Mutating a minibinder against molybdenum cofactor guanylyltransferase

Target, the Sphingomonadaceae enzyme: MTRLAAILAGGQSRRFGSDKALAVWEGQPLIVHAAAVLARHSDEVIVCGRSHSPLTLPHLRDRPAPGLGPLGGLCAALHYAAEAGHDAVLSLGCDMPRLDARLLDRLCRPGPGRYLVEAPIIGCWPAALAGPLADYLLEGRDRAVWRWAAQAGMEGIEAGVPLANLNTPADLSALR

Starting binder, 67 residues: NSFPELLNLIGQFLLKAGTKEQEEAFIKKTAKEVGMSEEEVAKEFKKYKKLFLEGKEVDSYEFVRNQ

Backbone model:
């Protein structure tokens, strides 16, 4: 079995005031930190939600259309995974640079696929969900990740530890 | 054009950090995979390794899957 990892790096926090993915923490942009974490849990890493970054990895356009939030990035990643022959997509944003690697292992255990109930865009998704997610997005329902994940039969799990994420530049300073 | 594939392979390798021996093996294997000389791959590898360590934004490529 092989696994694609997807950095969901679209959008900017209004409270952050700038492009959060490019904010420097411990000498490197947050997106680079996210990529490094994911690389240790995957066979290939790609970027969603943007066309430019410090990474020379594939950058995917949202699917099936632009402007659908993080599920559009995940949909693109699932289609890429199916085309490339990966069995699953492990997804992560840039706003939790200290995410525990053991939590990623729990998400990716064999089974129906899993997401974090505290942050549902963080999950390990069977590549077979590419079509169903595209259909869900075309129907125009709300774009709540947990609602689609529940419909798709995904298992919600609890992190078991506090999740620290970055919403403002002050949060970045506190993570030192 | 095999340059986008080269950049992808370099990007994936740099995320995992490696020894000098692993870098040399990567260059040799990658040159075969993309149909370029080892010298050309080594040149690009050194360029992008430096940019990666500096955290600088680079021209990226886009891999598009339309519905």
């Amino acid at each position: 079995m092989t696994r694609l990892a997807a950095i969901l790096a679209g959008g900017q926090s209004r409270r952050f005031g700038s492009d959060k993915a490019l904010a420097v923490w411990e000498g490197q942009p947050l997106i680079v930190h996210a990529a490094a974490v994911l690389a240790r849990h995957s066979d290939e890493v790609i970027v969603c939600g943007r066309s430019h970054s410090p990474l020379t990895l594939p950058h995917l356009r949202d699917r099936p259309a632009p402007g659908l939030g993080p599920l559009g990035g995940l949909c693109a990643a699932l289609h890429y995974a199916a085309e490339a022959g990966h069995d699953a997509v492990l997804s992560l944003g840039c706003d939790m640079p200290r995410l525990d690697a053991r939590l990623l292992d729990r998400l990716c255990r064999p089974g129906p696929g899993r997401y974090l109930v505290e942050a549902p865009i963080i999950g390990c998704w069977p590549a077979a969900l590419a079509g169903p997610l595209a259909d869900y997005l075309l129907e125009g329902r709300d774009r709540a990740v947990w609602r689609w994940a529940a419909q798709a039969g995904m298992e919600g799990i609890e992190a078991g530890v506090p999740l620290a994420n970055l919403n403002t530049p002050a949060d970045l300073s506190a993570l030192r | 054009n095999s340059f986008p594939e080269l950049l992808n392979l370099i990007g994936q390798f740099l995320l995992k950090a490696g020894t000098k021996e692993q870098e040399e093996a990567f260059i040799k294997k990658t040159a075969k995979e993309v149909g370029m000389s080892e010298e050309e791959v080594a040149k690009e590898f050194k360029k992008y390794k430096k940019l990666f360590l500096e955290g600088k934004e680079v021209d990226s490529y886009e891999f598009v899957r339309n519905q």

The site combines a nonpolar patch (target Val32, Ala35, Ala39, Val45 and Leu57) with a stretch of loop and strand from target Ser51 to Arg63. The binder's first and third helices meet the patch, and its C-terminal tail follows the stretch, reaching target Tyr80 and Glu83. Nothing here is measured in a laboratory: every structure and outcome is computed. Each mutant is made from the incumbent, the best binder so far, and residues belong to the binder unless marked as the target's.

1. How does predicted affinity change with Glu57 to Ala and Glu62 to Gly? Prediction: It falls sharply, and the starting design stays. Glu57 rests against target Ser53, and Glu62 forms a salt bridge with target Arg61. The mutant cannot be placed reliably on the target. Shorter side chains and a more flexible tail could both contribute, but the two mutations cannot be separated.

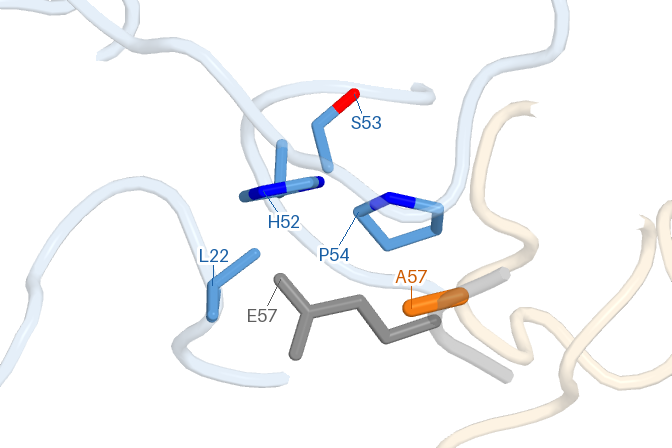
Glu57 to Ala near target Leu22, His52, Ser53 and Pro54, with the old side chain gray, the new one orange and target residues blue. In every panel, a dashed line is a polar contact in that particular model; the text goes by what most predictions agree on, which may be fewer bonds.

2. How does a mutant with Lys16 to Tyr and Arg65 to Glu compare with the incumbent? Prediction: It probably underperforms by a wide margin and is dropped. Lys16 lies against target Ala39, and Arg65 against target Glu83. No dependable complex emerges. Putting one carboxylate beside another may cause repulsion, although the bulky ring at position 16 could also be responsible.

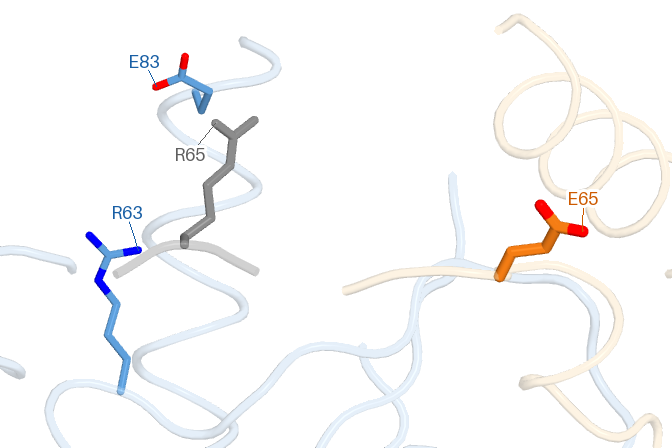
Arg65 to Glu, overlaid on the incumbent's pose, near target Arg63 and Glu83.

3. Do Gln12 to Arg and Asn66 to His leave affinity intact? Prediction: No, computed affinity drops steeply, and neither is kept. Gln12 fits against target Glu44 and Leu57 and hydrogen-bonds to the backbone of target Val45, while Asn66 has a backbone hydrogen bond with target Arg63. The mutant's placement is uncertain, but arginine may be too long to reproduce the glutamine's fit.

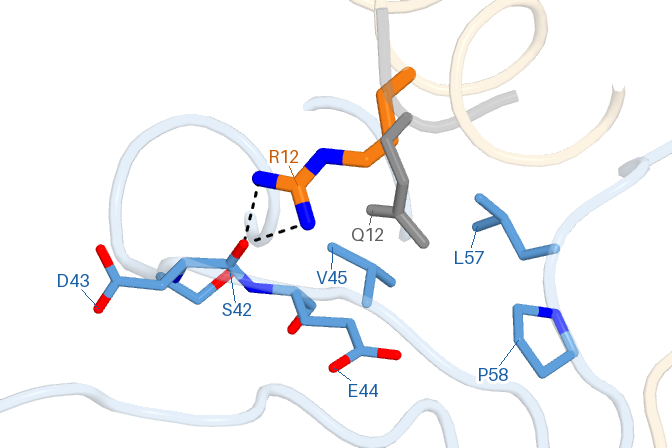
Gln12 to Arg, with target Glu44, Val45 and Leu57 among its neighbours.

4. Suppose Lys16 to Ala and Glu57 to Pro are introduced. What happens to binding? Prediction: It probably weakens greatly, so the incumbent stands. The side chains that touch target Ala39 and Ser53 are replaced, and no convincing bound arrangement results. Alanine has little reach, and proline may distort the tail just where Val58 pairs with the backbone of target Ser53.

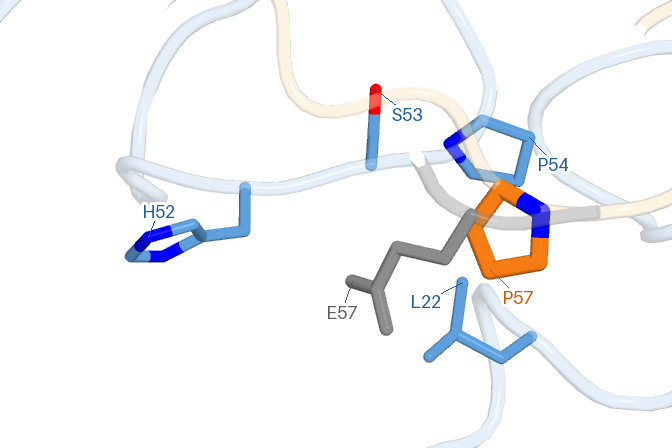
Glu57 to Pro, superimposed on the incumbent's pose, beside target Leu22, His52, Ser53 and Pro54.

5. What change in predicted affinity follows Lys16 to Arg and Asn66 to Asp? Prediction: It rises, and this mutant becomes the incumbent. Arg16 keeps the contact with target Ala39 and adds hydrogen bonds to the backbone of target Ala39 and Ser42. Asp66 only grazes target Arg63, losing the earlier hydrogen bond. Arginine's branched head can serve neighbouring carbonyls at once, which makes it the likelier contributor, though it is not tested alone.

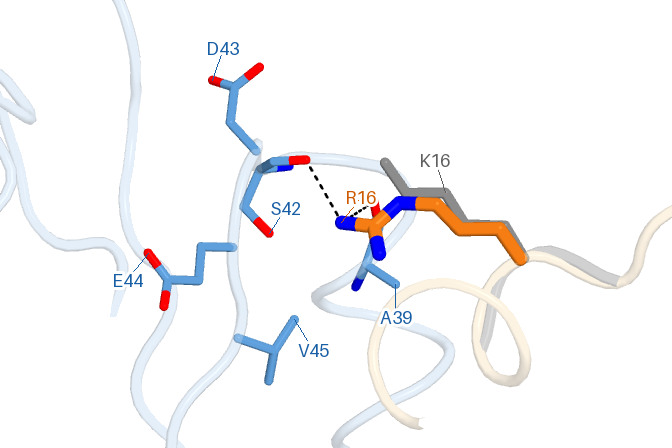
Lys16 to Arg beside target Ala39, Ser42 and Asp43.

6. How do Glu54 to Gln and Lys56 to Tyr fare against the incumbent? Prediction: The mutant probably underperforms and is set aside. Position 54 has no lasting contact in either form, and position 56 merely brushes target Pro54 in both. Elsewhere, Arg16 loses its hydrogen bond to target Ala39. Contacts at the mutated positions do not explain the decline.

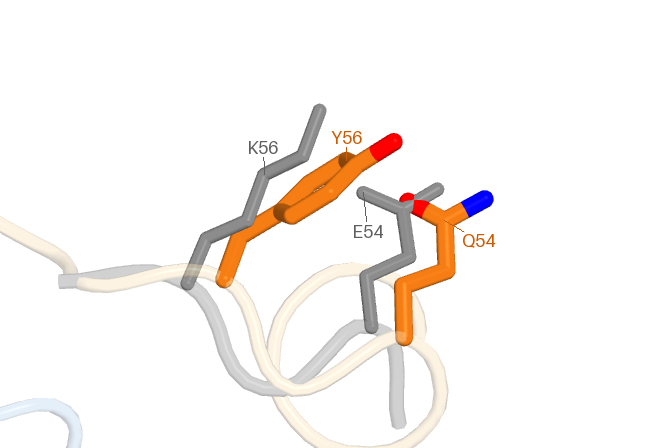
Lys56 to Tyr and Glu54 to Gln, with no target residue near enough to draw.

7. Is affinity unchanged after Leu15 to Ile and Glu57 to Val? Prediction: No, modelled affinity increases, and both mutations are carried forward. Ile15 covers the same target residues as leucine: Ala35, Ala39, Val45 and Leu57. Val57 retains glutamate's contacts with target Ser53 and Pro54 and adds target Leu22 and His52, suggesting that a compact nonpolar group suits this spot. Tyr61 also gains contact with target Pro58, and Arg65 a backbone hydrogen bond with target Arg63, so the credit is uncertain. Arg16 again loses its bond to target Ala39, which therefore seems dispensable.

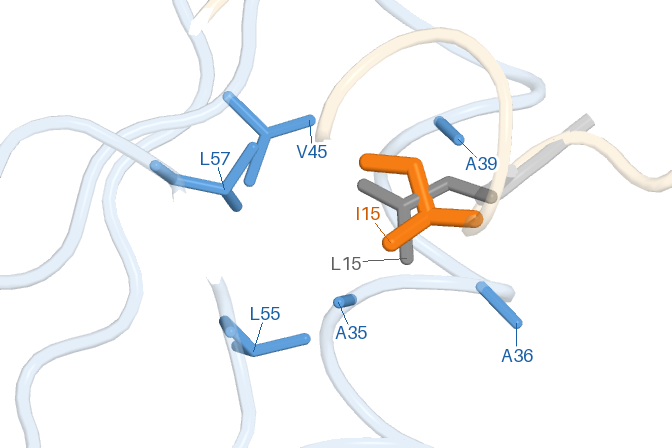
Leu15 to Ile among target Ala35, Ala39, Val45 and Leu57.

8. Suppose the binder takes Asn1 to Gln, Val58 to Ile and Gln67 to Thr. How does binding respond? Prediction: Probably with little change, and the incumbent remains. Ile58 preserves the backbone pairing with target Ser53 and also touches target Pro54 and Thr56. Thr67 only skims target Arg63 and His79, whereas glutamine rests on the latter. Position 1 stays out of the interface. The small gains and losses may cancel, or simply matter little.

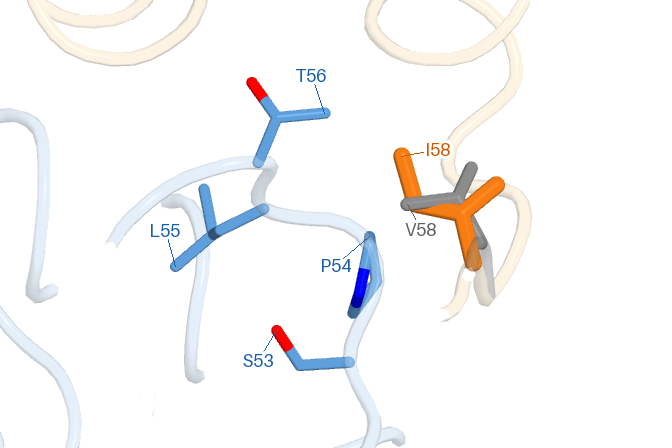
Val58 to Ile alongside target Ser53 through Thr56.

9. What do Val58 to Ile and Tyr61 to Phe do to predicted affinity? Prediction: It holds steady, and neither is adopted. Ile58 still pairs with target Ser53. Phe61 gives up tyrosine's contact with target Pro58 and backbone bond with target His59, and lightly touches target His52. Glu62 also loses its salt bridge to target Arg61, so losing that bridge seems an incomplete explanation for mutant 1.

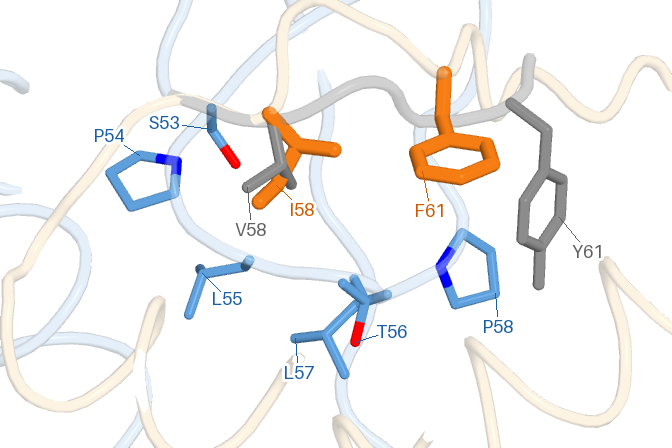
Val58 to Ile and Tyr61 to Phe along target Ser53 through Pro58.

10. Where do Leu51 to Ala, Val58 to Ile and Gln67 to Thr leave the binder relative to the incumbent? Prediction: It probably matches the incumbent, which is retained. Position 51 makes no persistent contact either way. Ile58 again reaches target Pro54 and Thr56, and Phe52 picks up target Leu55, while position 67 trades target His79 for a faint touch on target Arg63. Extra packing need not improve the prediction.

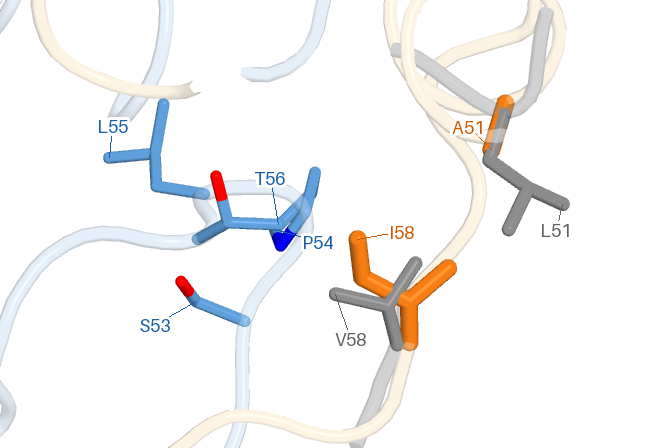
Val58 to Ile and Leu51 to Ala, shown with target Ser53 through Thr56.

11. Does affinity survive Pro4 to Arg, Ala17 to Gly and Gln67 to Thr? Prediction: Yes, expected affinity is about the same, and the incumbent stays. Positions 4 and 17 do not engage the target before or after. Residue 67 moves from target His79 to target Tyr80, while Tyr61 lets go of target Pro58 and His59, and Glu62 stops packing against target Arg61. The tail appears to have several comparable arrangements.

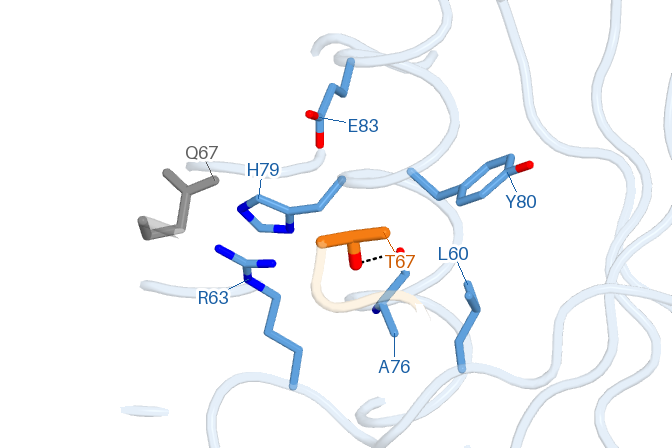
Gln67 to Thr near target Leu60, His79 and Tyr80, with the old binder overlaid on the new pose.

12. If Gln22 to Glu and Val58 to Ile are introduced, what becomes of binding? Prediction: It probably changes very little, and neither is retained. Position 22, in the second helix, has no stable target partner. Ile58 adds target Pro54, Phe52 adds target Leu55 and Arg65 adds target Tyr80, while Tyr61 and Glu62 lose the same contacts as in mutant 11. Isoleucine's extra carbon at 58 seems tolerated without evident benefit.

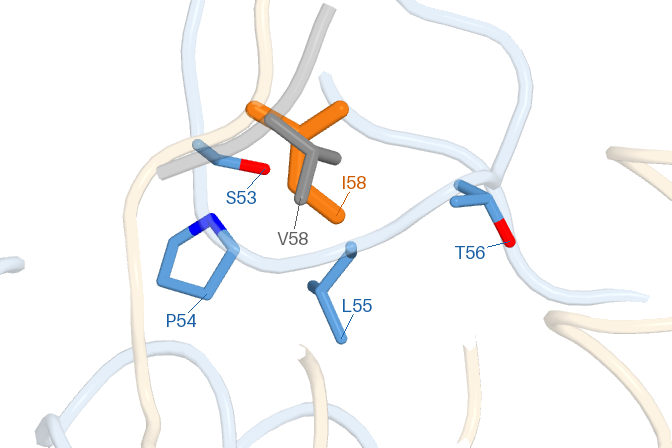
Val58 to Ile next to target Ser53, Pro54, Leu55 and Thr56.

13. How does predicted affinity respond to Ile10 to Thr and Phe63 to Tyr? Prediction: It falls a long way, and the mutant is discarded. Ile10 scarcely reaches target Thr56, but Phe63 nestles against target Pro58, Leu60 and Tyr80 and pairs with the backbone of target His59. The mutant has no trustworthy pose. An added hydroxyl may be costly in those nonpolar surroundings, or threonine may destabilize the first helix.

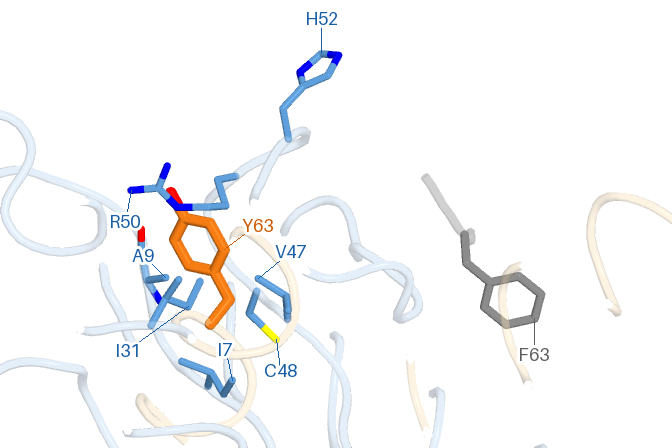
Phe63 to Tyr, laid onto the incumbent's pose, with target Ile31, Val47, Cys48, Arg50 and His52.

14. How does the combination of Ile15 to Leu, Tyr48 to Gln and Tyr61 to Phe compare with the incumbent? Prediction: It probably underperforms severely and is not kept. Its contacts cannot be assigned with confidence. Leu15 covers the nonpolar patch in the starting design, and Phe61 is tolerated in mutant 9. Suspicion therefore falls on losing Tyr48, which leans on target Thr56, although a combined effect remains possible.

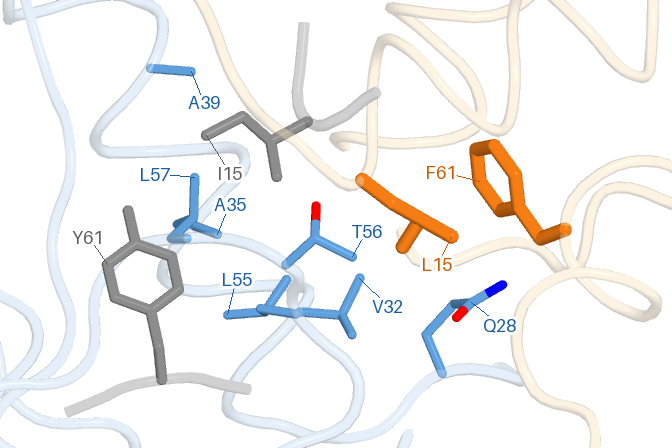
Ile15 to Leu and Tyr61 to Phe, with target Val32, Ala35, Ala39, Thr56 and Leu57.

15. Do Asn8 to Lys, Gly55 to Ala and Ser60 to Thr preserve affinity? Prediction: No, computed affinity drops heavily, leaving the incumbent in place. Asn8 hydrogen-bonds to target Glu44, pairs with the backbone of target Thr56 and touches target Pro58. Gly55 sits at the fringe of target Gln28, Pro29 and Pro54, while Ser60 bonds to the backbone of target Ser51 and meets target His59. Every replacement is larger, so crowding is plausible, but there is no reliable complex to confirm it.

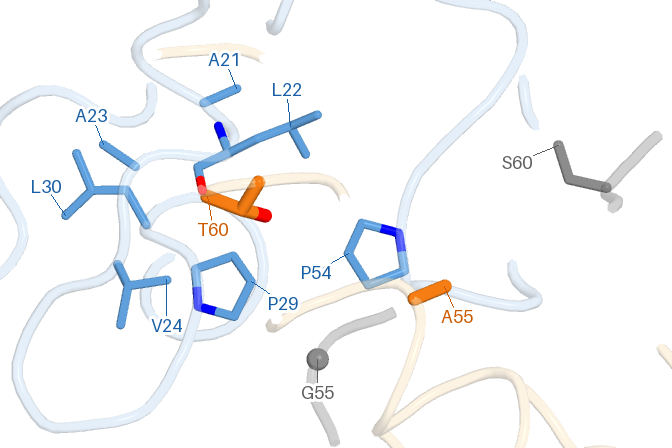
Ser60 to Thr and Gly55 to Ala, overlaid on the incumbent's pose, with target Leu22, Pro29 and Pro54.

16. Suppose Asn8 to Val is paired with Phe52 to Tyr. What happens to binding? Prediction: It probably becomes much weaker, and both are rejected. Valine cannot supply asparagine's side-chain hydrogen bond to target Glu44. Phe52 has a backbone hydrogen bond with target Gln28 and lies on target Val32, where a hydroxyl may lack a partner. With the mutant's position unresolved, either explanation is an inference.

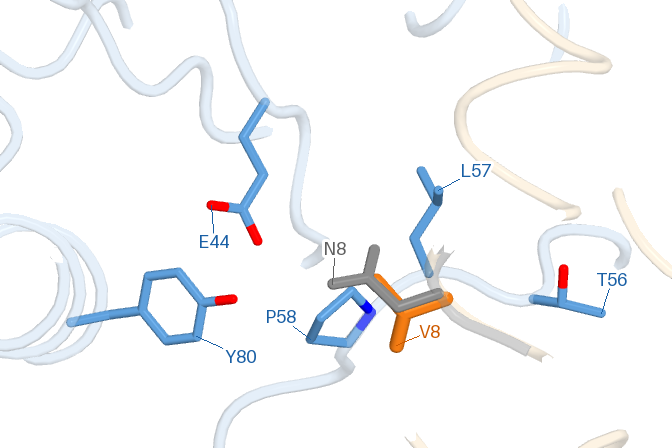
Asn8 to Val, superimposed on the incumbent's pose, near target Glu44, Thr56 and Pro58.

17. What change in predicted affinity results from Glu33 to Ala, Glu62 to Asp and Gln67 to Thr? Prediction: It rises, and the mutant becomes the incumbent. Position 33 stays clear of the target, and Asp62 abandons glutamate's contacts with target Ser51 and Arg61, salt bridge included. Thr67 leaves target His79 for target Leu60 and Tyr80 and forms a backbone hydrogen bond with target Arg63. Phe63 shifts from target Leu60 to target Thr56 and His59, Val64 gains target Ser51, and Tyr61 releases target Pro58 and His59. Since Thr67 brings no gain in mutants 8, 10 and 11, the benefit may depend on this wider rearrangement of the tail.

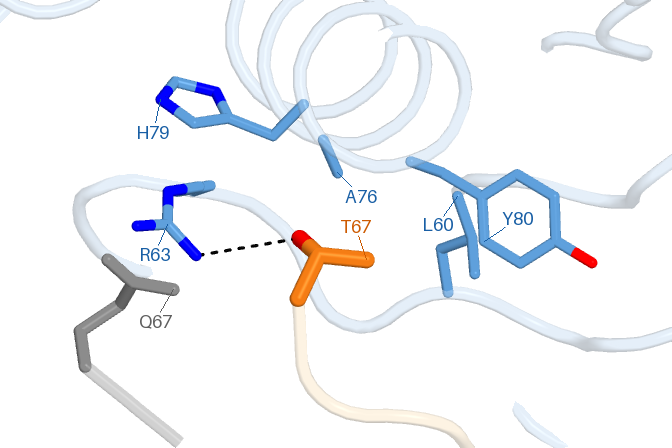
Gln67 to Thr near target Leu60, Arg63 and Tyr80, with the old binder laid onto the new pose.

Mutant 17 is the best design overall and is predicted to bind far better than the start. It carries Leu15 to Ile, Lys16 to Arg, Glu33 to Ala, Glu57 to Val, Glu62 to Asp, Asn66 to Asp and Gln67 to Thr.

Final binder: NSFPELLNLIGQFLIRAGTKEQEEAFIKKTAKAVGMSEEEVAKEFKKYKKLFLEGKVVDSYDFVRDT

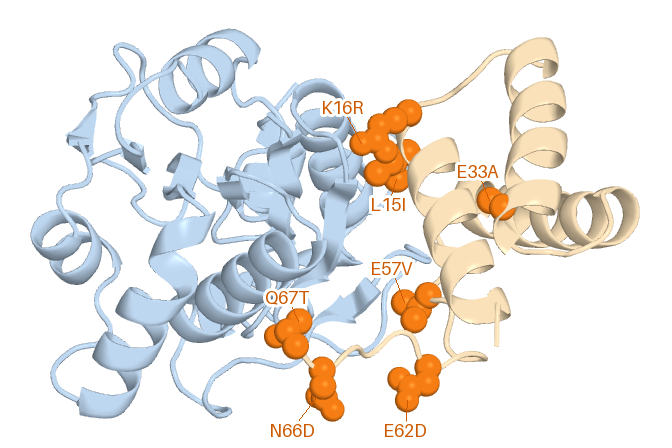
The final complex, with the target pale blue, the binder pale orange and side chains that differ from the start as orange spheres.

In the binder's helices, the predictions favor an aliphatic residue at 15 for the nonpolar patch, flanked by donors for the target's backbone: Gln12 for target Val45 and Arg16 for target Ser42. They also favor keeping Asn8, Tyr48 and Phe52 against target Pro58, Thr56 and Val32, respectively.

In the tail, they favor a compact nonpolar residue at 57, near target Leu22 and His52, and a backbone able to pair with the target's: Val58 with target Ser53, Phe63 with target His59, and Arg65 with target His59 and Arg61. In the best arrangement, Asp66 takes over the salt bridge to target Arg61, and the small Thr67 settles against target Leu60 and Tyr80.

The predictions discourage added hydroxyls at 52 and 63, loss of the ring at 48, replacement of the amides at 8 and 12, proline at 57, glycine at 62 and an acid at 65. Each of these appears only alongside other mutations, so each is a suspected liability rather than an isolated cause.